The target is a STAS/SEC14 domain-containing protein from Cytophagales. The binding site combines a largely hydrophobic helix face with a proline-rich stretch and a nearby charged segment.

Target sequence: MKNDKSEFMEVVFHKTSKTLELIWLEKTLRLSDRLFRQELKKQTQWVKEHHPTNILIDATQFVFPIAPPTQTWINDQIHCAFTKAGIGKIGILKSIEFISQLSIEQTIEANTQPGLKLKIFEARQTAFDWLMA

Starting nanobody sequence: QVQLQESGGGLVQAGGSLRLSCAASGSDLRFFAFGWYRQAPGKEREQVAGITSRGRTAYADSVKGRFTISRDNDTVYLQMNSLKPEDTAVYYCAAFDYSPTRRRARQVYWGQGTQVTVSS

Backbone model:
């Protein structure tokens, strides 16, 4: 993908820290499960293009509760792909919407990929500090 | 398709307790999550508590430790202890349909609301 963006996300690659920052947008109100899965597949392509070691996900505007079957699919397809691409840490900024945030937490808890650490934060700087540690 | 009916509101003195109920009716609630929201006069509606289909819960900081959300089949509860005057509001139940159907975007169903008034 020659442009690092989508209708639902902005993407920033931080070369010095080797961190891919993925920013969910308010338009996530319009997601369906199918569109959400398509967006996550785009994330795996951006990882292949930029070769980050860390991911920072800004989920503050993410208002799409992830259904349990999709949480399993994320572990099997997306987290697996991240691990194969050398991702070690994913920091996630907490969603402002409770049900969406709980579904993110459940997705993290369902992770079975060894060597992949996922953690939720309230502040961007705290997340970055953890990613660099 | 999904209908929600709140009950259990009323007038209570500060420090008292109330238990709100939300009866949900519909065909298949397996993937539904539920939440309690409240709106005080002149304010925007705010989240109070949420519960996923698998029972994971979340709470607003202002009610953490005092309120407990739970569910029993098609009924969702909000146990409200140590009530304060700032808890005065209309409380709404919401149901979030995340069934894996590709025909519709996320559906949210709302109840009619139940008044909670906490006097000093």
């Amino acid at each position: 993908m020659k442009n690092d963006k989508s209708e639902f996300m902005e993407v920033v690659f931080h070369k010095t820290s080797k961190t891919l920052e993925l920013i969910w947008l308010e338009k996530t109100l319009r997601l369906s499960d199918r569109l959400f899965r398509q967006e996550l597949k785009k994330q795996t392509q951006w990882v292949k293009e930029h070769h980050p070691t860390n991911i920072l996900i800004d989920a503050t505007q993410f208002v799409f509760p992830i259904a349990p079957p999709t949480q399993t699919w994320i572990n099997d397809q997306i987290h697996c792909a991240f691990t194969k691409a050398g991702i070690g840490k994913i920091g996630i900024l907490k969603s402002i919407e409770f049900i969406s945030q709980l579904s993110i937490e459940q997705t993290i808890e369902a992770n079975t990929q060894p060597g992949l650490k996922l953690k939720i934060f309230e502040a961007r700087q705290t997340a970055f500090d953890w990613l660099m540690a | 398709q999904v209908q929600l009916q709140e009950s259990g509101g009323g007038l209570v003195q500060a420090g008292g307790s109330l238990r709100l109920s939300c009866a949900a009716s519909g065909s298949d609630l397996r993937f539904f999550a539920f939440g309690w929201y409240r709106q005080a006069p002149g304010k925007e509606r705010e989240q109070v508590a949420g519960i996923t289909s698998r029972g994971r819960t979340a709470y607003a900081d202002s009610v953490k430790g005092r309120f407990t959300i739970s569910r029993d089949n098609d009924t969702v509860y909000l146990q409200m202890n140590s009530l304060k005057p700032e808890d005065t509001a209309v409380y709404y139940c919401a149901a979030f349909d995340y069934s894996p159907t590709r025909r519709r975007a996320r559906q949210v169903y709302w109840g009619q609301g139940t008044q909670v008034t906490v006097s000093s």

Residues are numbered sequentially along each chain, without an antibody numbering scheme. All structures and effects on binding described here were computed, and none was measured.

In the starting model, the nanobody's CDR2 lay against the target helix carrying F98, L102, Q106 and E109, while CDR3 reached the target's P65 and I99. Each candidate was built from, and compared with, the best design up to that point, called the reference.

The first candidate carried G50N in CDR2, where the glycine only grazed the target's F98, I99 and L102. Predicted binding was reduced. No reliable pose emerged, but glycine has no side chain, and a polar amide may have been hard to fit beside these hydrophobic residues.

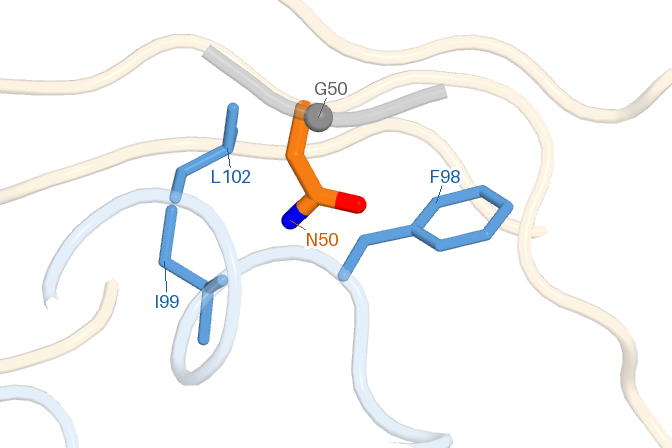
G50N beside the target's F98, I99 and L102, with the old side chain in gray, the new one in orange and target residues in blue. Each close-up shows one of several predicted models, with close polar atoms joined by dashes; the text goes by what most predictions agree on, which may be fewer bonds.

Also in CDR2, R54K replaced an arginine that hydrogen-bonded to the target's Q71. Predicted binding was essentially unchanged, and the reference stayed. The lysine rested against the target's P68 instead, suggesting that the bond to Q71 was dispensable.

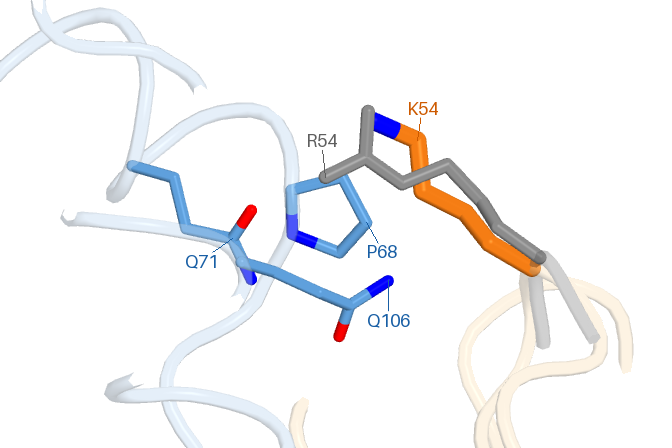
R54K with the target's P68, Q71 and Q106.

The next candidate paired G50N with R54N, changing both the glycine near the target's F98, I99 and L102 and the arginine bonded to its Q71. Computed binding went down sharply, and the model gave no dependable pose. The drop exceeded that of G50N alone, so R54N may have added a cost, though it was never tried by itself.

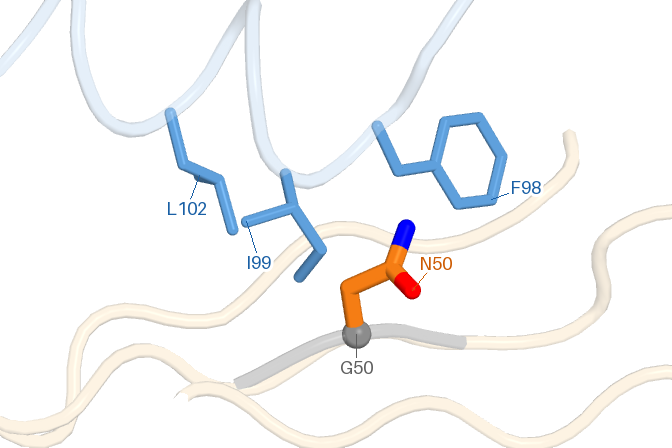
G50N near the target's F98, I99 and L102, with the variant overlaid on the earlier design's pose.

A58W put a tryptophan in CDR2 where alanine packed against the target's F98 and L102. This candidate was a much poorer predicted binder, and it could not be placed with confidence. Tryptophan often suits hydrophobic surfaces, but a spot where a methyl group already touches the target probably has no room for it.

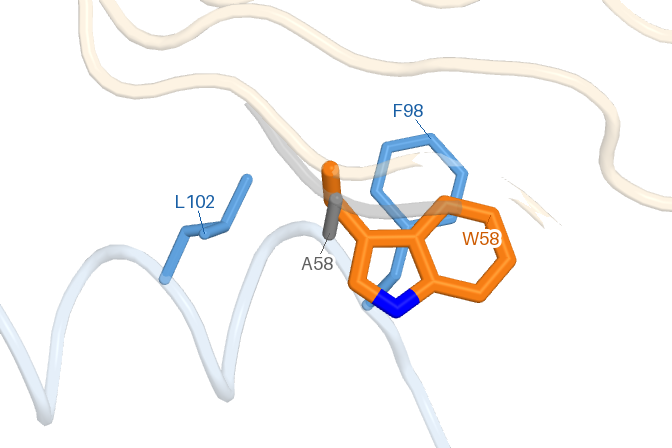
A58W with the target's F98 and L102.

A58P exchanged the same alanine, with its contacts to the target's F98 and L102, for proline. Predicted affinity decreased, and the pose was again uncertain. Proline is compact, but it restricts the backbone and lacks an amide hydrogen, so this position may need both a small side chain and an undisturbed backbone.

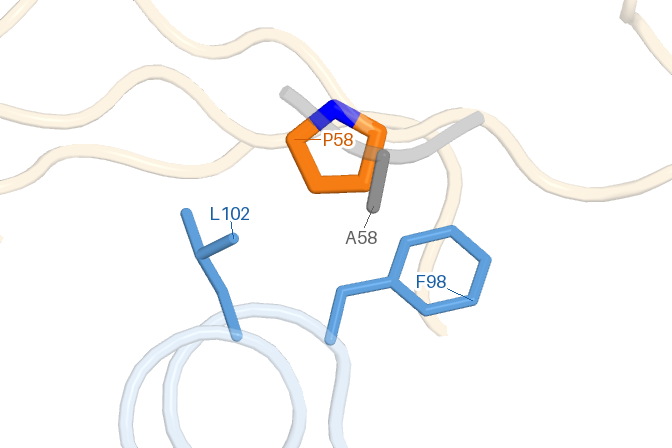
A58P with the target's F98 and L102.

In CDR3, A105L enlarged an alanine that made only glancing contact with the target's L31. The substitution was predicted to be harmful. With no trustworthy pose there were no contacts to explain why, although leucine could have crowded the loop against the target.

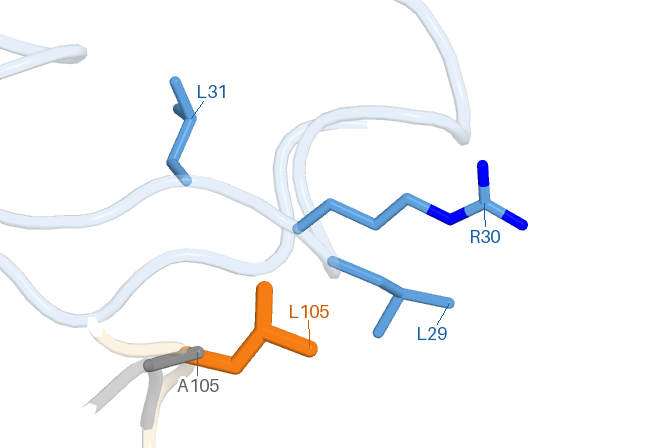
A105L with the target's L29, R30 and L31.

R54Y returned to the arginine that hydrogen-bonded to the target's Q71. The change was predicted to be harmless but brought no clear gain, so it was not kept. The tyrosine lay against the target's P68 and Q106. As with lysine, packing seemed able to stand in for the hydrogen bond.

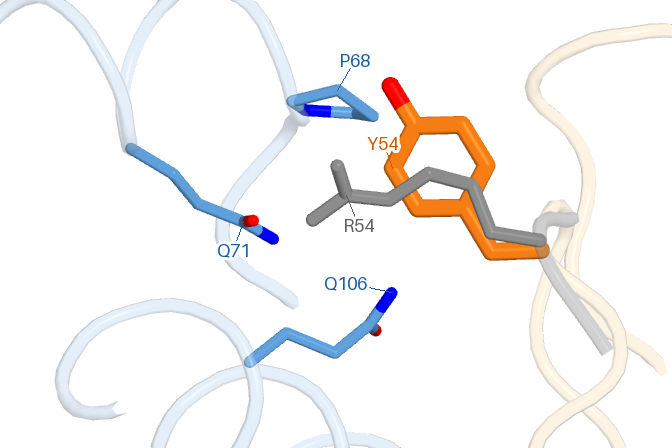
R54Y with the target's P68, Q71 and Q106.

G50L offered a hydrophobic side chain in place of the glycine that skimmed the target's F98, I99 and L102. Predicted affinity decreased greatly, and no convincing pose was found. Since leucine matches the chemistry of this patch, the likelier problem for both it and asparagine was lack of space.

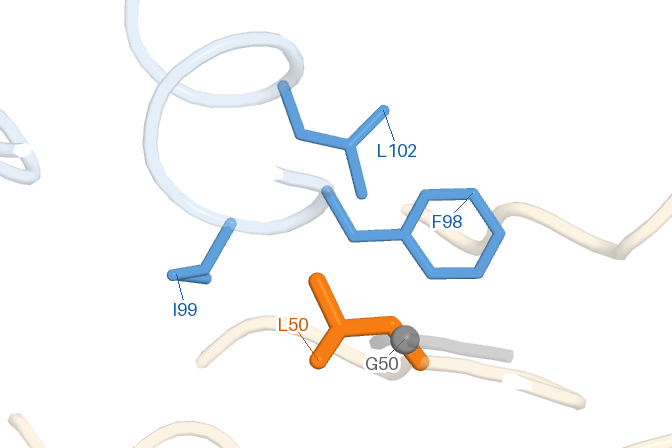
G50L with the target's F98, I99 and L102.

R56Y replaced a CDR2 arginine that packed on the target's L102 and formed a salt bridge with its E109. Predicted binding was improved, and this candidate became the reference. The tyrosine lay along the target's L102, Q106 and E109 and hydrogen-bonded to E109. A broad ring covering successive turns of the helix may be worth more here than a salt bridge, which must compete with water.

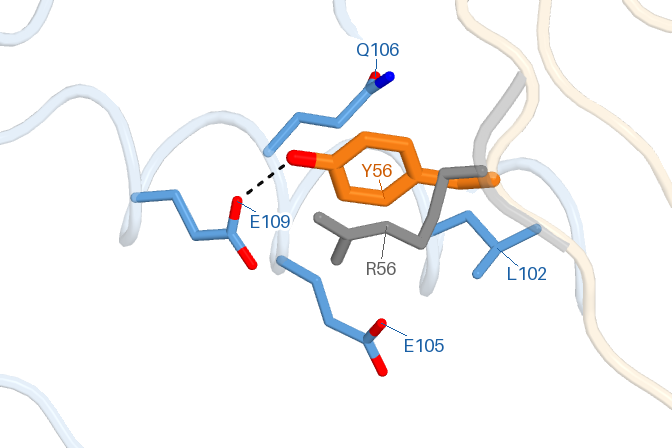
R56Y with the target's L102, E105, Q106 and E109.

In CDR1, F32Y added a hydroxyl to a phenylalanine that had no consistent contact with the target. Computed binding stayed about level, and the substitution was left behind. The tyrosine found no stable partner either, which probably explains the indifference. The binder's Y98 lost its contact with the target's A67 at no evident cost.

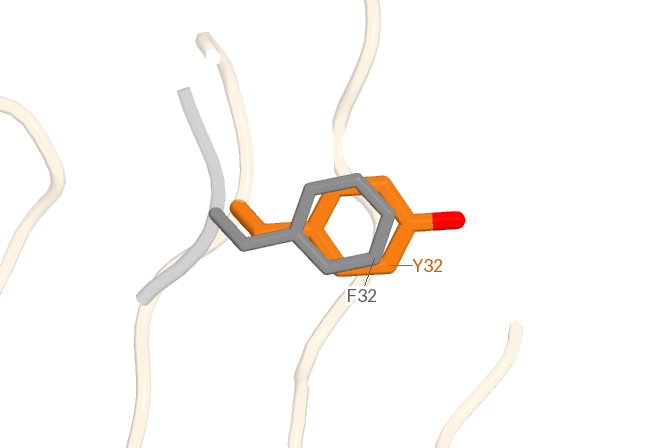
F32Y, with no target residue near enough to be drawn.

Y98I changed that CDR3 tyrosine, which in the reference spread across the target's P65, I66, A67, P68 and I99. Computed binding went up substantially, and the candidate became the new reference. The isoleucine packed only on the target's P65, and the binder's Y56 lost its hydrogen bond to the target's E109. Farther along CDR3, however, R102 bonded to the backbone of the target's P65, and A105 settled against the target's L29 and F64. The smaller, branched side chain may have let the loop seat better, a reminder that touching more of the target need not mean fitting it well.

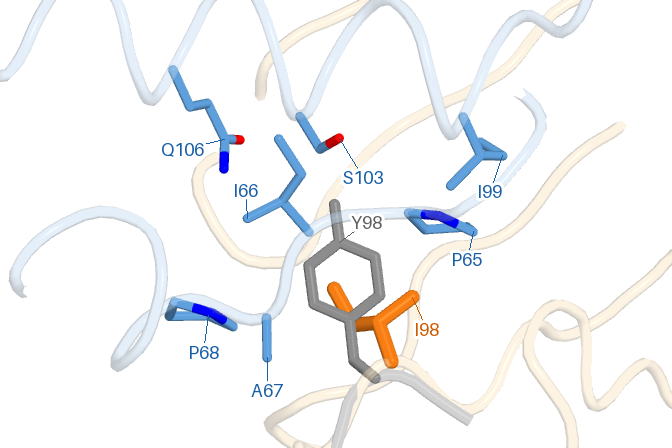
Y98I with the target's P65 to P68, I99, S103 and Q106.

G50L was then tried on this reference, where the glycine still only brushed the target's F98, I99 and L102. It was predicted to be very harmful. The nanobody adopted a different pose, with the leucine against the target's P65. That shift fit the idea that the original arrangement had no room for leucine.

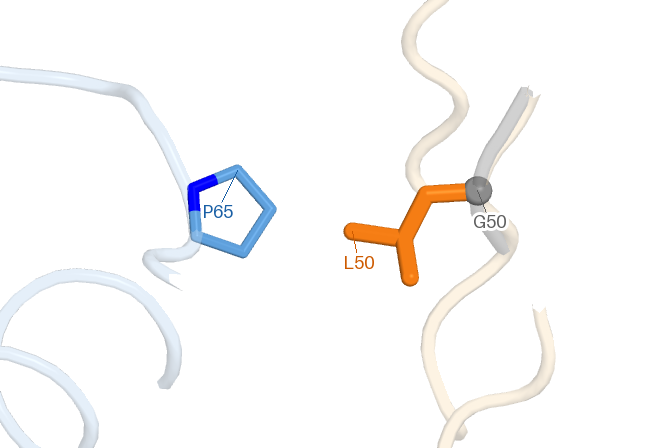
G50L and the target's P65, with the previous binder overlaid on the new pose.

S99V altered a CDR3 serine that lightly touched the target's A67. Predicted affinity hardly moved, and the reference was retained. The valine made no lasting contact. The binder's Y56 bonded to the target's E109 again and its R106 to the backbone of the target's V63, while its R102 and A105 gave up contacts. These exchanges may have roughly cancelled.

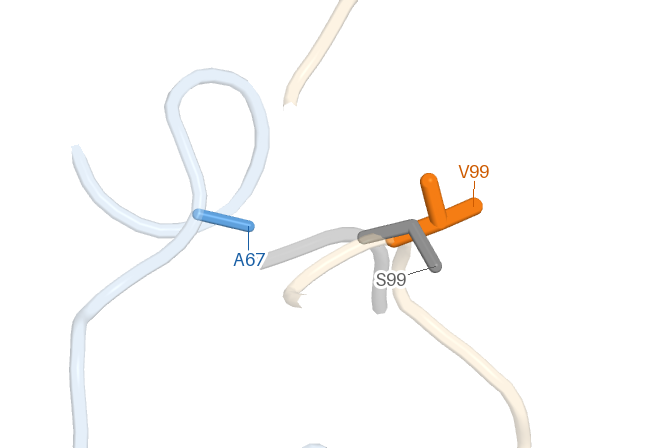
S99V with the target's A67.

The following candidate combined T52L in CDR2 with R103D in CDR3. The threonine packed on the target's L102 and Q106 and hydrogen-bonded to Q106, while the arginine had no regular partner on the target. The pair made a better predicted binder, and both were carried into the new reference.

The leucine packed on the target's L102, S103 and Q106, and the aspartate formed a salt bridge with the target's R34. The binder's S53 now hydrogen-bonded to Q106 through both backbone and side chain, and its Y56 regained the bond to E109. In CDR3, R102 left the target's F64 and P65, and A105 left its L29. Fuller packing on the helix and a complementary charge near R34 are both plausible causes, but neither substitution was tested alone.

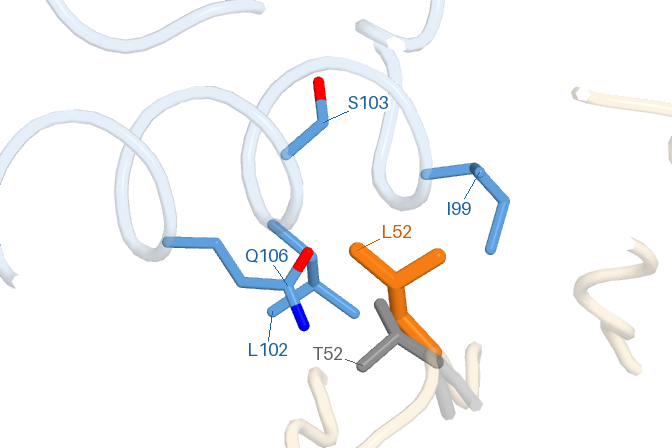
T52L with the target's I99, L102, S103 and Q106.

R102P replaced a CDR3 arginine that hydrogen-bonded through its backbone to the target's S32 and packed on the target's R34, despite their shared positive charge. Predicted binding was about the same, so the arginine stayed. Proline kept the bond to S32 and added a backbone-to-backbone bond with R34. Relief from repulsion may have offset the lost packing, or the backbone may simply be what matters here.

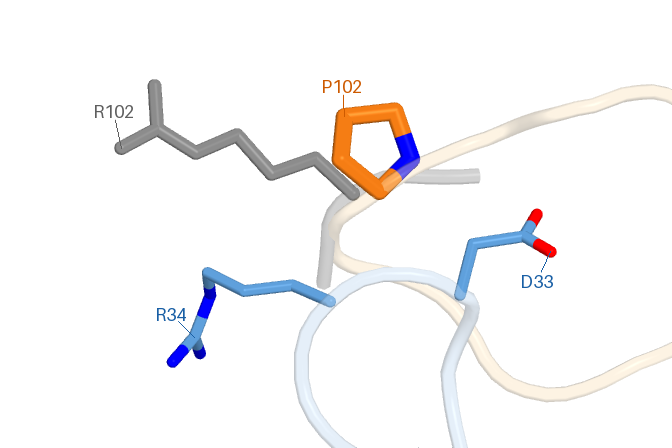
R102P with the target's D33 and R34.

S53N changed the CDR2 serine whose backbone and side chain both hydrogen-bonded to the target's Q106. The result was a far poorer predicted binder. The asparagine only skimmed the target's P68 and Q106, and the bonds from the binder's Y56 to the target's E109 and from its R106 to the target's P65 backbone also disappeared. Asparagine can hydrogen-bond too, but its extra length probably spoiled a close fit that supported the wider interface.

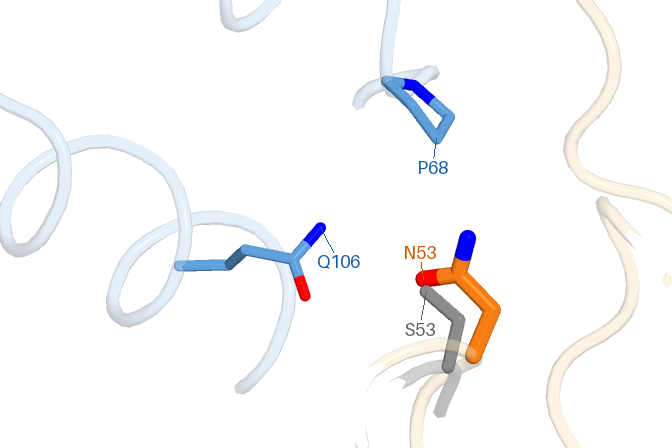
S53N with the target's P68 and Q106.

Y56R restored the original arginine in place of the tyrosine, which by now packed on the target's L102, E105, Q106 and E109 and hydrogen-bonded to E109. Computed binding went down. The arginine packed on L102 and E105 and formed salt bridges with both glutamates, yet the binder's S53 lost its bonds to the target's Q106, and its L52 no longer packed on the target's S103. This agreed with the forward substitution and suggested that the ring helped hold its CDR2 neighbors in place.

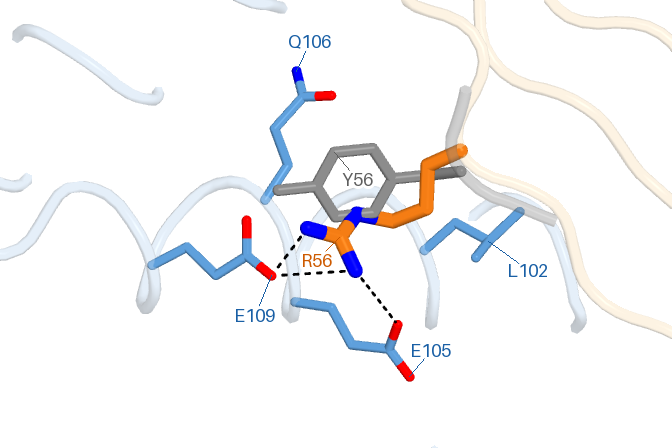
Y56R with the target's L102, E105, Q106 and E109.

In CDR1, F31M swapped a phenylalanine resting on the target's P68 for methionine. The substitution was predicted to be neutral and was not adopted. Methionine made the same contact, so either hydrophobic side chain appeared to serve. The binder's P100 and T101 gained contacts around the target's D33 and R34 without a clear benefit.

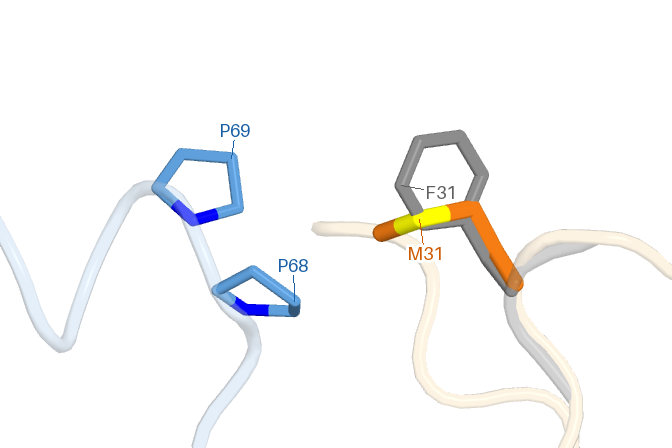
F31M with the target's P68 and P69.

The best design overall carried T52L, R56Y, Y98I and R103D. It was a far better predicted binder than the starting nanobody, and its interface was modelled with confidence.

Final nanobody sequence: QVQLQESGGGLVQAGGSLRLSCAASGSDLRFFAFGWYRQAPGKEREQVAGILSRGYTAYADSVKGRFTISRDNDTVYLQMNSLKPEDTAVYYCAAFDISPTRDRARQVYWGQGTQVTVSS

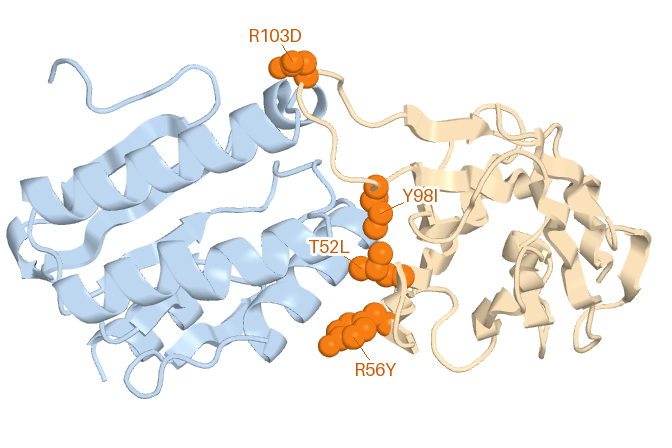
The final complex, with the target in pale blue, the binder in pale orange and the side chains that differ from the start as orange spheres.

For this target, the predictions favor a close fit between CDR2 and the helix running from the target's F98 to E109. That means tyrosine at binder position 56 to lie along the helix, a small serine at 53 to bond with the target's Q106, and glycine at 50 and alanine at 58 where space appears tight. The binder's A33 and F96 covered the target's I99, and its framework Q47 bonded to the backbone of the target's I96 and F98, though these binder positions were never varied.

In CDR3, the predictions favor a compact isoleucine at 98 against the target's P65. Aspartate at 103, facing the target's R34, was favored together with leucine at 52 on the helix, and their separate contributions remain unknown. Binder positions 31, 32, 54, 99 and 102 tolerated the single substitutions tried. The computed results argue against larger side chains at binder positions 50, 53, 58 and 105, against proline at 58, and against trading the ring at 56 for arginine's salt bridges.